# A nanobody against a calmodulin-like protein

A phenylalanine lies in a largely helical site, in the company of smaller hydrophobic residues and several acidic ones. The site belongs to our target, calmodulin-A-like isoform X1 from the jellyfish Rhopilema esculentum, and our binder is a nanobody. Every structure and verdict here comes from computation, with nothing measured at the bench.

Here is the target: MLDATRREKLSEEQLREFHDAFCAFDRRQAGYILNTDIKQVMRSLGFNPTEQEVDNMCMKVDNDGNGQVDFNEFIDLMLELENPELDQQSYLDTFRAFDNTGKGYIQASLIREILLDVMGQREKDKQHIIRVFQLDKDRKVNFEEFKLMIAST

And here is the starting nanobody: QVQLQESGGGLVQPGGSLRLSCAASGSIYTPVLMGWYRQAPGKQREQVATITSAGRTNYADSVKGRFTISRDNAKNTVYLQMNSLKPEDTAVYYCNAVSLRPRRGPLLSWGQGTQVTVSS

Co-folded model of the target and the binder:
Amino acid sequence: MLDATRREKLSEEQLREFHDAFCAFDRRQAGYILNTDIKQVMRSLGFNPTEQEVDNMCMKVDNDGNGQVDFNEFIDLMLELENPELDQQSYLDTFRAFDNTGKGYIQASLIREILLDVMGQREKDKQHIIRVFQLDKDRKVNFEEFKLMIAST
Amino acid sequence: QVQLQESGGGLVQPGGSLRLSCAASGSIYTPVLMGWYRQAPGKQREQVATITSAGRTNYADSVKGRFTISRDNAKNTVYLQMNSLKPEDTAVYYCNAVSLRPRRGPLLSWGQGTQVTVSS
């Protein structure tokens, strides 16, 4: 059972996604998944941890060392490893990394390619963003548009 | 809390080769973009090469044909093969990685840098 503190840190959609992934590996409804399953659970949610990252994460949440991670511990792991800080500098630095020419725009084809490659996002949501922002066109995307696209996700 | 660790730098003769590696850890997302940048003394940091998670690359004109960027998505690691090295390639080389989760915003991280020196 998820406690109220952890529930407050998640959107309803995130909670459903995490819960569904957890339950797919807790088929016996024992209330936990095995440390050996963590990598696959994370991959089903669109993450790609290394073996060392998985080992380190399991050591932090498996207080008893019994090889079992309950849902609350799983949520702690997901929350701890995400960087929740969103600021203008982070958006600007990211935009600049994609703006290879330094001319203040990113080609729409590059953004579309990245969106289609992102795991864990529903295909209809990807197609909606592509349509709304006209990413299937031969066009240039400026910083303000880039920010809106990333923030709306 | 993404950490990037570069390796493979060093001293090399003109015309020589080096292979840089950079592993990203502490992020559970596959970086959508990884890149190599360099900064020579007294100069601004410049983008050398970038590669997307889908394999789309870009190179600075000064390194086209000599440098090759590649990545191993399973290891969240980016590589830079540097051939036909010249003294003007001498710099501290930095890797970076962009992780993007559409509902969470961007996460750009930099490595500490590795020195590449090309001299006789």
């Amino acid at each position: 059972m998820l406690d109220a503190t952890r529930r407050e840190k998640l959107s309803e959609e995130q909670l459903r996604e995490f819960h569904d992934a957890f339950c797919a590996f807790d088929r016996r409804q024992a209330g936990y998944i095995l440390n050996t399953d963590i990598k696959q659970v994370m991959r089903s949610l669109g993450f790609n941890p290394t073996e060392q990252e998985v080992d380190n994460m399991c050591m932090k949440v498996d207080n008893d060392g019994n090889g079992q991670v309950d849902f609350n511990e799983f949520i702690d792991l997901m929350l701890e490893l995400e960087n929740p800080e969103l600021d203008q500098q982070s958006y600007l630095d990211t935009f600049r990394a994609f703006d290879n020419t330094g001319k203040g725009y990113i080609q729409a084809s590059l953004i579309r390619e990245i969106l289609l490659d992102v795991m864990g996002q529903r295909e209809k949501d990807k197609q909606h963003i592509i349509r709304v922002f006209q990413l299937d066109k031969d066009r240039k995307v400026n910083f303000e548009e880039f920010k809106l696209m990333i923030a709306s996700t | 809390q993404v950490q990037l660790q570069e390796s493979g730098g060093g001293l090399v003769q003109p015309g020589g080769s080096l292979r840089l590696s950079c592993a990203a850890s502490g992020s559970i997302y596959t970086p959508v973009l990884m890149g190599w940048y360099r900064q020579a003394p007294g100069k601004q940091r410049e983008q050398v090469a970038t590669i997307t998670s889908a394999g789309r690359t870009n190179y600075a004109d000064s390194v086209k044909g000599r440098f090759t960027i590649s990545r191993d998505n399973a290891k969240n690691t980016v590589y830079l093969q540097m051939n036909s090295l010249k003294p003007e390639d001498t710099a501290v080389y930095y890797c970076n990685a962009v992780s993007l989760r559409p509902r969470r915003g961007p996460l750009l991280s930099w490595g500490q840098g590795t020195q590449v020196t090309v001299s006789s």

Numbering runs sequentially along each chain, with no antibody scheme. At the outset, the binder's CDR1 loop sets Leu33 against target Phe98, CDR2 hydrogen-bonds to target Ser109, Glu113 and Asp117, and CDR3 covers target Tyr91, Thr94, Val118 and Ile150. A script makes each mutant from the best design so far, which we call the parent.

## Arg56Ser/Leu100Arg

Once Arg56Ser/Leu100Arg is made, the binder is predicted to grip far more loosely than the parent. In the parent, Arg56 in CDR2 hydrogen-bonds to target Ser109 and rests on Leu110 and Glu113, while Leu100 in CDR3 meets target Ile150. The mutant has no reliable bound structure. Shortening the arginine, putting a charge in a hydrophobic patch, or both could be responsible.

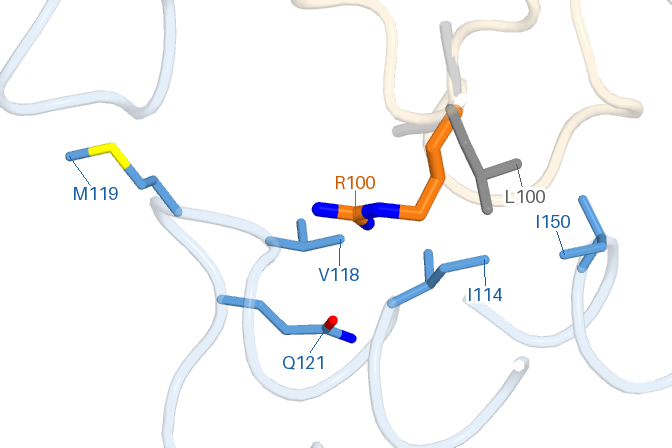
Leu100Arg is overlaid on the parent's pose near target Ile114, Val118 and Ile150, with the old side chain gray, the new one orange and target residues blue. In every panel, a dashed line is a polar contact in that particular model; only those that persist from model to model count as bonds in the text.

## Leu100Ile

Following Leu100Ile, the complex is predicted to be more stable. Isoleucine keeps the contact with target Ile150 and adds Val118. The binder shifts, its Val32 moving from target Ile114 to Asp117 and its Arg56 forming a salt bridge with target Glu113. Branching nearer the backbone may seat the loop better on this hydrophobic patch. This mutant becomes the parent.

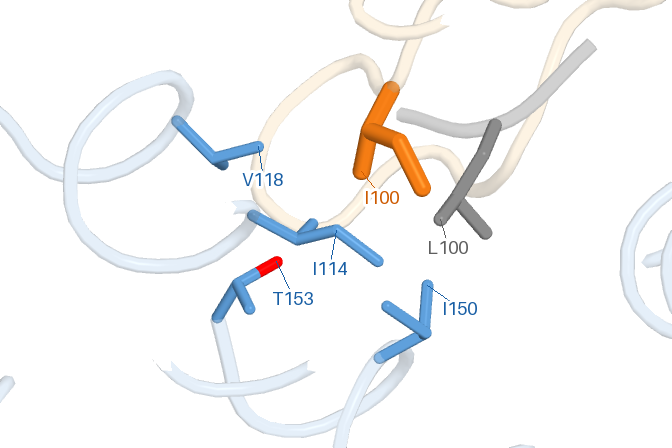
Leu100Ile is shown with target Ile114, Val118, Ile150 and Thr153.

## Ser53Leu/Ile100Leu

In terms of predicted binding, Ser53Leu/Ile100Leu is a step backward. In CDR2, Ser53 hydrogen-bonds to target Asp117, whereas leucine can only lean against that acid. The restored Leu100 touches target Val118 and Ile150 just as isoleucine does, so reaching Val118 is not unique to isoleucine. The lost hydrogen bond and the reversal may both contribute.

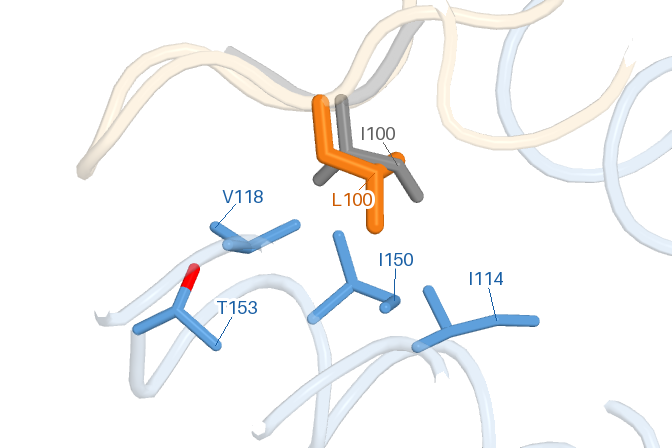
Ile100Leu appears beside target Ile114, Val118, Ile150 and Thr153.

## Arg56Gln/Leu107Gly

The Arg56Gln/Leu107Gly pair compromises computed affinity. Gln56 hydrogen-bonds to target Glu113, but gives up arginine's salt bridge there and its contacts with target Ser109 and Leu110. Binder position 107, in CDR3, has no lasting contact before or after. A shorter, neutral side chain probably serves this acidic helix less well, though glycine could also loosen CDR3.

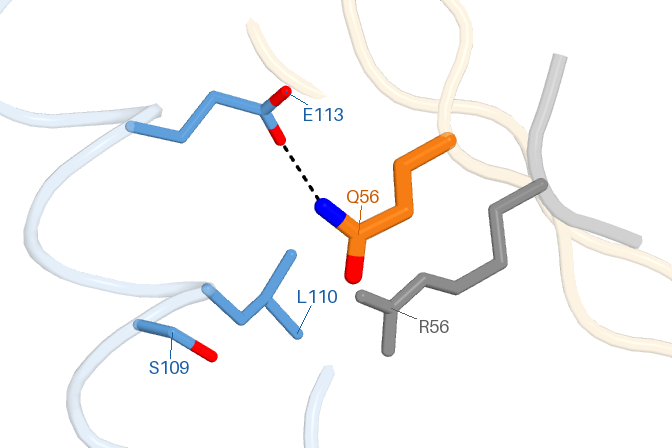
Arg56Gln is shown with target Ser109, Leu110 and Glu113.

## Val98Pro/Arg103Gly

Under Val98Pro/Arg103Gly, modelled affinity goes down. Both positions are in CDR3. The binder's Val98 lies on target Thr94, while proline meets target Ala97 and Phe98 instead. Gly103 only grazes target Thr153, but removes a positive charge near target Arg122, which ought to help. Perhaps the altered backbone costs more: the binder shifts, and its framework Gln47 loses a hydrogen bond to target Asn100.

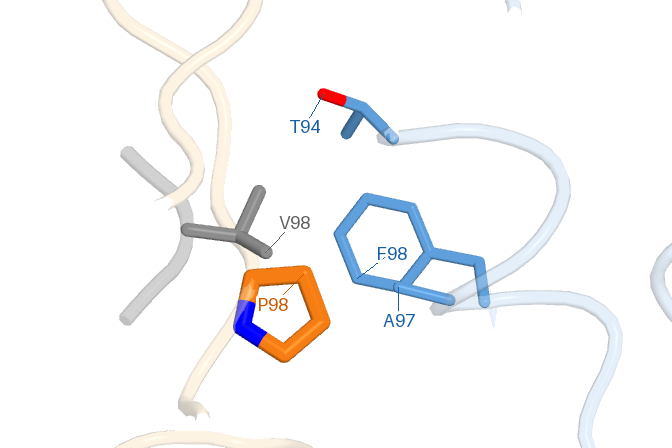
Val98Pro is drawn with target Thr94, Ala97 and Phe98.

## Ile28Val/Leu108Tyr

With Ile28Val/Leu108Tyr, the binder is expected to grip about as tightly as the parent. In CDR1, Val28 brushes target Asn48, where isoleucine has no regular partner. In CDR3, Tyr108 keeps leucine's contact with target Asp93 and adds Thr94. There seems to be room for a ring here, but with no clear gain we keep the parent.

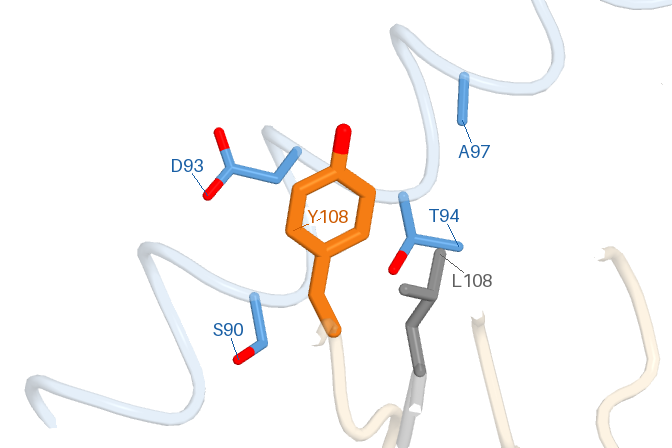
Leu108Tyr is shown with target Ser90, Asp93, Thr94 and Ala97.

## Val98Thr/Pro106Gly

Following Val98Thr/Pro106Gly, the modelled complex is far less stable. The parent's Val98 touches target Thr94, and its Pro106, also in CDR3, nestles against target Ser90, Tyr91 and Thr94. No convincing pose emerges for the mutant. Glycine removes both the ring and its stiffness, while threonine adds polarity, and we cannot separate their effects.

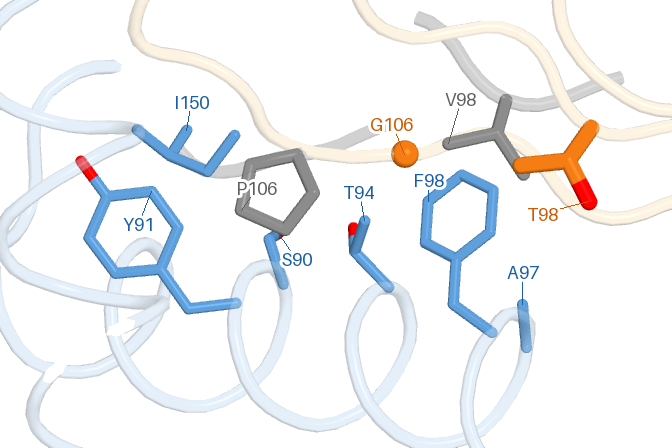
Val98Thr/Pro106Gly appears with target Ser90, Tyr91, Thr94 and Phe98.

## Ile28Glu

For predicted binding, Ile28Glu is neither a gain nor a loss. Neither side chain stays in contact with the target, which probably explains why a new charge matters so little. The parent is unchanged.

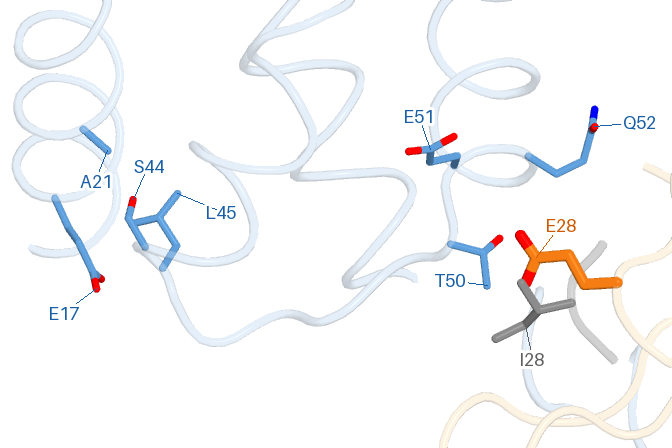
Ile28Glu is drawn with target residues including Glu17, Ser44, Leu45 and Glu51.

## Tyr29Lys/Ala54Arg

The Tyr29Lys/Ala54Arg pair boosts predicted affinity. In CDR2, Ala54 reaches only target Glu113. Arginine keeps that contact, extends to target Leu116 and forms a salt bridge with Asp117. Binder position 29, in CDR1, holds no contact in either form. A long, positive side chain suits this acidic helix, so Arg54 is the likelier contributor, although it is not tested alone. Both mutations go forward.

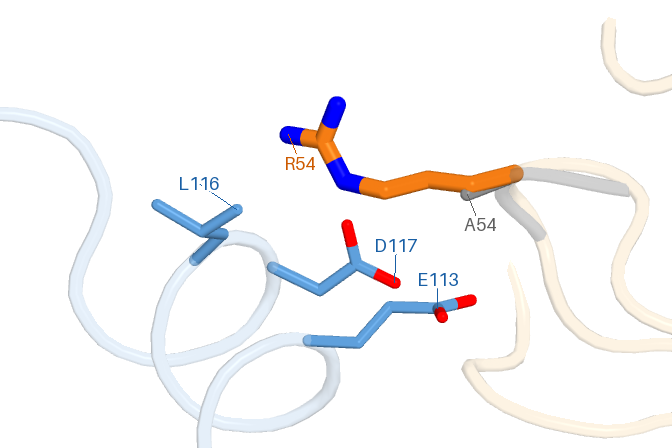
Ala54Arg is shown with target Glu113, Leu116 and Asp117.

## Leu108Asp

Under Leu108Asp, computed affinity drops sharply. The parent's leucine rests on target Asp93, and the mutant cannot be placed on the target with any confidence. We can infer repulsion between the two carboxylates, on top of the loss of nonpolar surface.

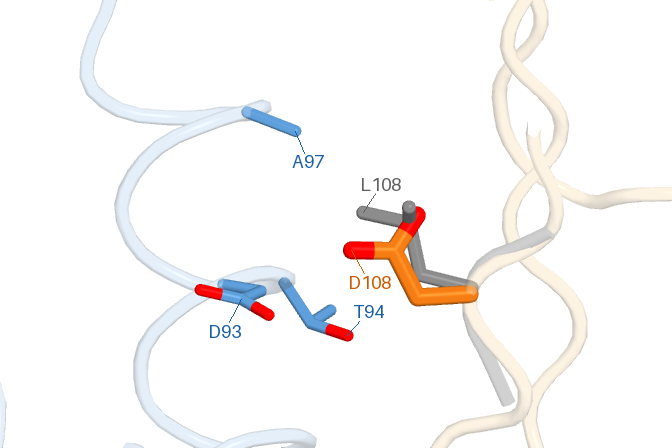
Leu108Asp is overlaid on the parent's pose beside target Asp93, Thr94 and Ala97.

## Pro106Tyr

Once Pro106Tyr is made, the predicted grip is far looser. Proline fits against target Ser90, Tyr91 and Thr94, but tyrosine yields no trustworthy complex. This time the proline is changed alone, so the loss belongs to this position. Tyrosine may be too bulky, or the loop may need proline's constrained backbone.

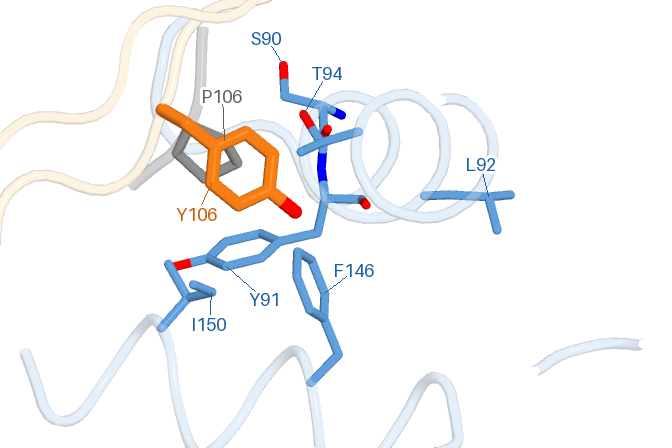
Pro106Tyr is overlaid on the parent's pose near target Ser90, Tyr91, Thr94 and Phe146.

## Arg54Lys/Leu108Ala

Following Arg54Lys/Leu108Ala, the complex is expected to be less stable. Lys54 still touches target Glu113 but loses Leu116 and the salt bridge to Asp117, so charge alone does not reproduce arginine's contacts. Ala108 still meets target Asp93, with less surface to offer. Either change could account for the decline.

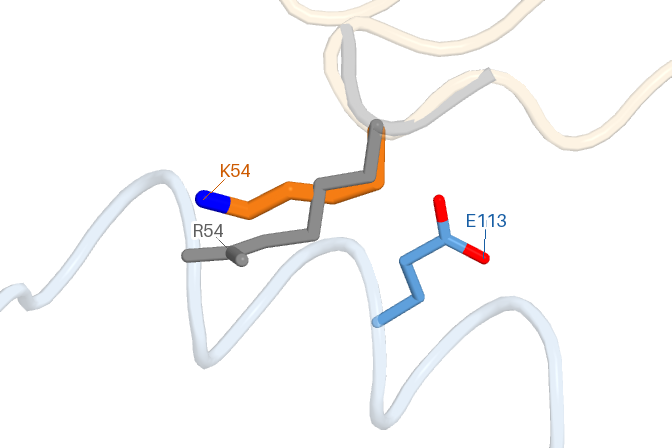
Arg54Lys is shown beside target Glu113, with the parent overlaid on the new pose.

## Leu108Ser

In terms of modelled binding, Leu108Ser is a step backward. Where leucine lies against target Asp93, serine only skims Asp93 and Thr94. Taken with tyrosine, alanine and aspartate, this suggests that the position needs a sizeable, uncharged side chain.

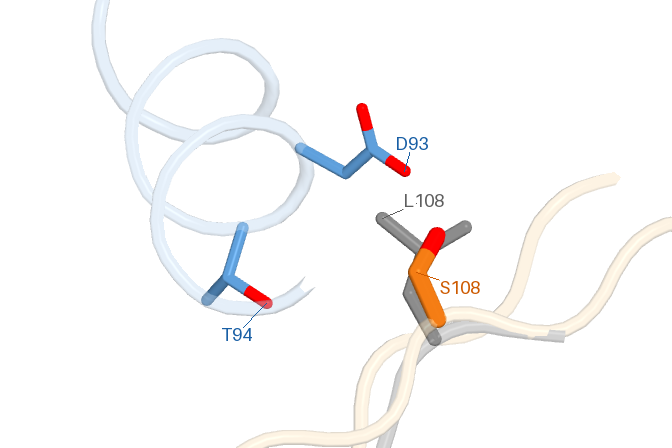
Leu108Ser is shown near target Asp93 and Thr94, with the parent overlaid on the new pose.

## Arg56Ser/Arg104Ser

The Arg56Ser/Arg104Ser pair compromises predicted affinity. Ser56 hydrogen-bonds to target Glu113 but, like glutamine earlier, loses Ser109 and Leu110. In CDR3, Ser104 trades a glancing contact with target Asn83 for a firmer one with Glu82. The binder's Gln47 again lets go of target Asn100. The repeated pattern points toward Arg56, though two positive charges are removed together.

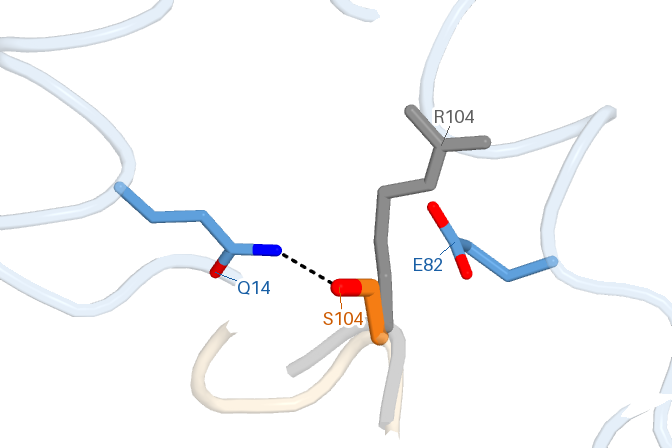
Arg104Ser is shown near target Gln14 and Glu82, with the parent overlaid on the new pose.

## Leu33Met/Arg103Phe

Under Leu33Met/Arg103Phe, computed affinity holds steady. Met33 covers target Ala97 and Phe98 as leucine does. Arg103 hardly reaches target Thr153, whereas phenylalanine settles among target Leu10, Gln14, Phe18 and Leu79. That looks favorable, and the contacts do not explain why it brings no gain. We keep the parent.

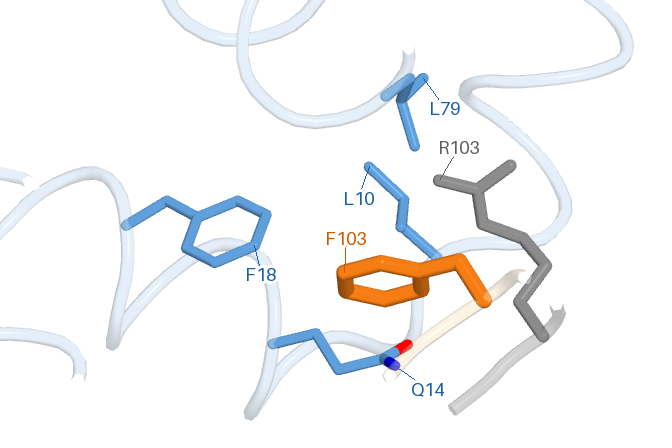
Arg103Phe is shown among target Leu10, Gln14, Phe18 and Leu79, with the parent overlaid on the new pose.

## Arg101Asp/Pro106Ile

Once Arg101Asp/Pro106Ile is made, the binder is expected to grip far more loosely. The parent's Arg101, in CDR3, has no consistent partner, while its Pro106 sits against target Ser90, Tyr91 and Thr94. The mutant finds no dependable pose. Glycine and tyrosine at 106 give the same result, so losing proline is the likelier cause, though the charge reversal may contribute.

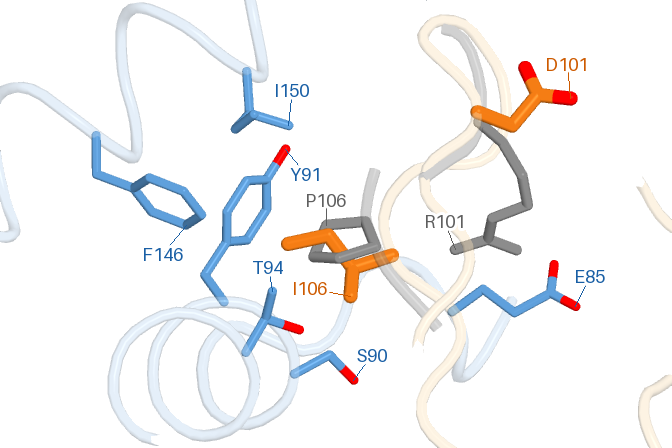
Arg101Asp/Pro106Ile is overlaid on the parent's pose near target Glu85, Ser90, Tyr91 and Thr94.

## Asn58Trp/Arg101Lys

Following Asn58Trp/Arg101Lys, the complex is predicted to be more stable. In CDR2, Trp58 lies against target Asn100, as asparagine does. In CDR3, Lys101 gains a light touch on target Asn63. The broad indole may cover the target's loop better, but these contacts change too little to settle the cause. This mutant becomes the parent.

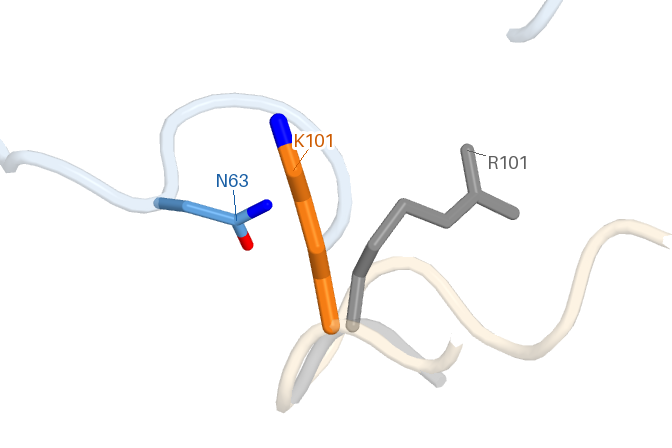
Arg101Lys is shown near target Asn63, with the previous parent overlaid on the new pose.

## Thr52Phe

In terms of computed binding, Thr52Phe is a step backward. In CDR2, Thr52 rests on target Glu113 and hydrogen-bonds to it. Phenylalanine instead meets target Phe98, Leu110 and Ile114. The binder shifts, its Arg54 leaving target Glu113 and its Arg56 losing the hydrogen bond to target Ser109. The new hydrophobic contacts apparently do not repay that disruption.

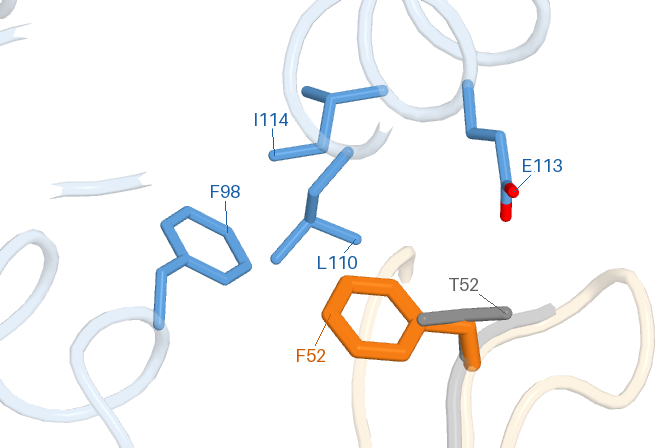
Thr52Phe is drawn with target Phe98, Leu110, Glu113 and Ile114.

## Tyr29Lys/Ala54Arg/Asn58Trp/Leu100Ile/Arg101Lys

The best design overall carries these five mutations. It is predicted to bind far better than the starting nanobody, with moderate confidence in its modelled interface.

Here is its sequence: QVQLQESGGGLVQPGGSLRLSCAASGSIKTPVLMGWYRQAPGKQREQVATITSRGRTWYADSVKGRFTISRDNAKNTVYLQMNSLKPEDTAVYYCNAVSIKPRRGPLLSWGQGTQVTVSS

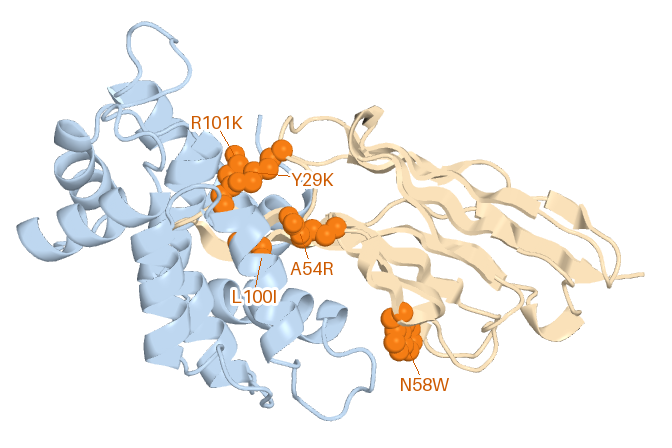
The whole final complex has the target in pale blue, the binder in pale orange and the side chains that differ from the start as orange spheres.

So what does this target want? Along its helix bearing Ser109, Glu113 and Asp117, the predictions favor arginines at binder positions 54 and 56 and small hydrogen-bonding side chains at 52 and 53. Reach may matter alongside charge, since Arg54 keeps target Glu113 and Leu116 in the final model but not its salt bridge.

On the less polar surface, they favor isoleucine at binder position 100 against target Val118 and Ile150, proline at 106 against target Tyr91 and Thr94, and a large, uncharged side chain at 108 beside target Asp93. Leucine or methionine at binder position 33 covers target Phe98. Tryptophan at 58 is favored together with lysine at 101, though their separate worth is unknown.

The predictions argue most strongly against replacing the binder's Pro106 or putting an acid at 108. They also disfavor a bulky ring at 52 and serine at 108 and, on the evidence of paired mutations only, shortening Arg56 or placing a charge at 100.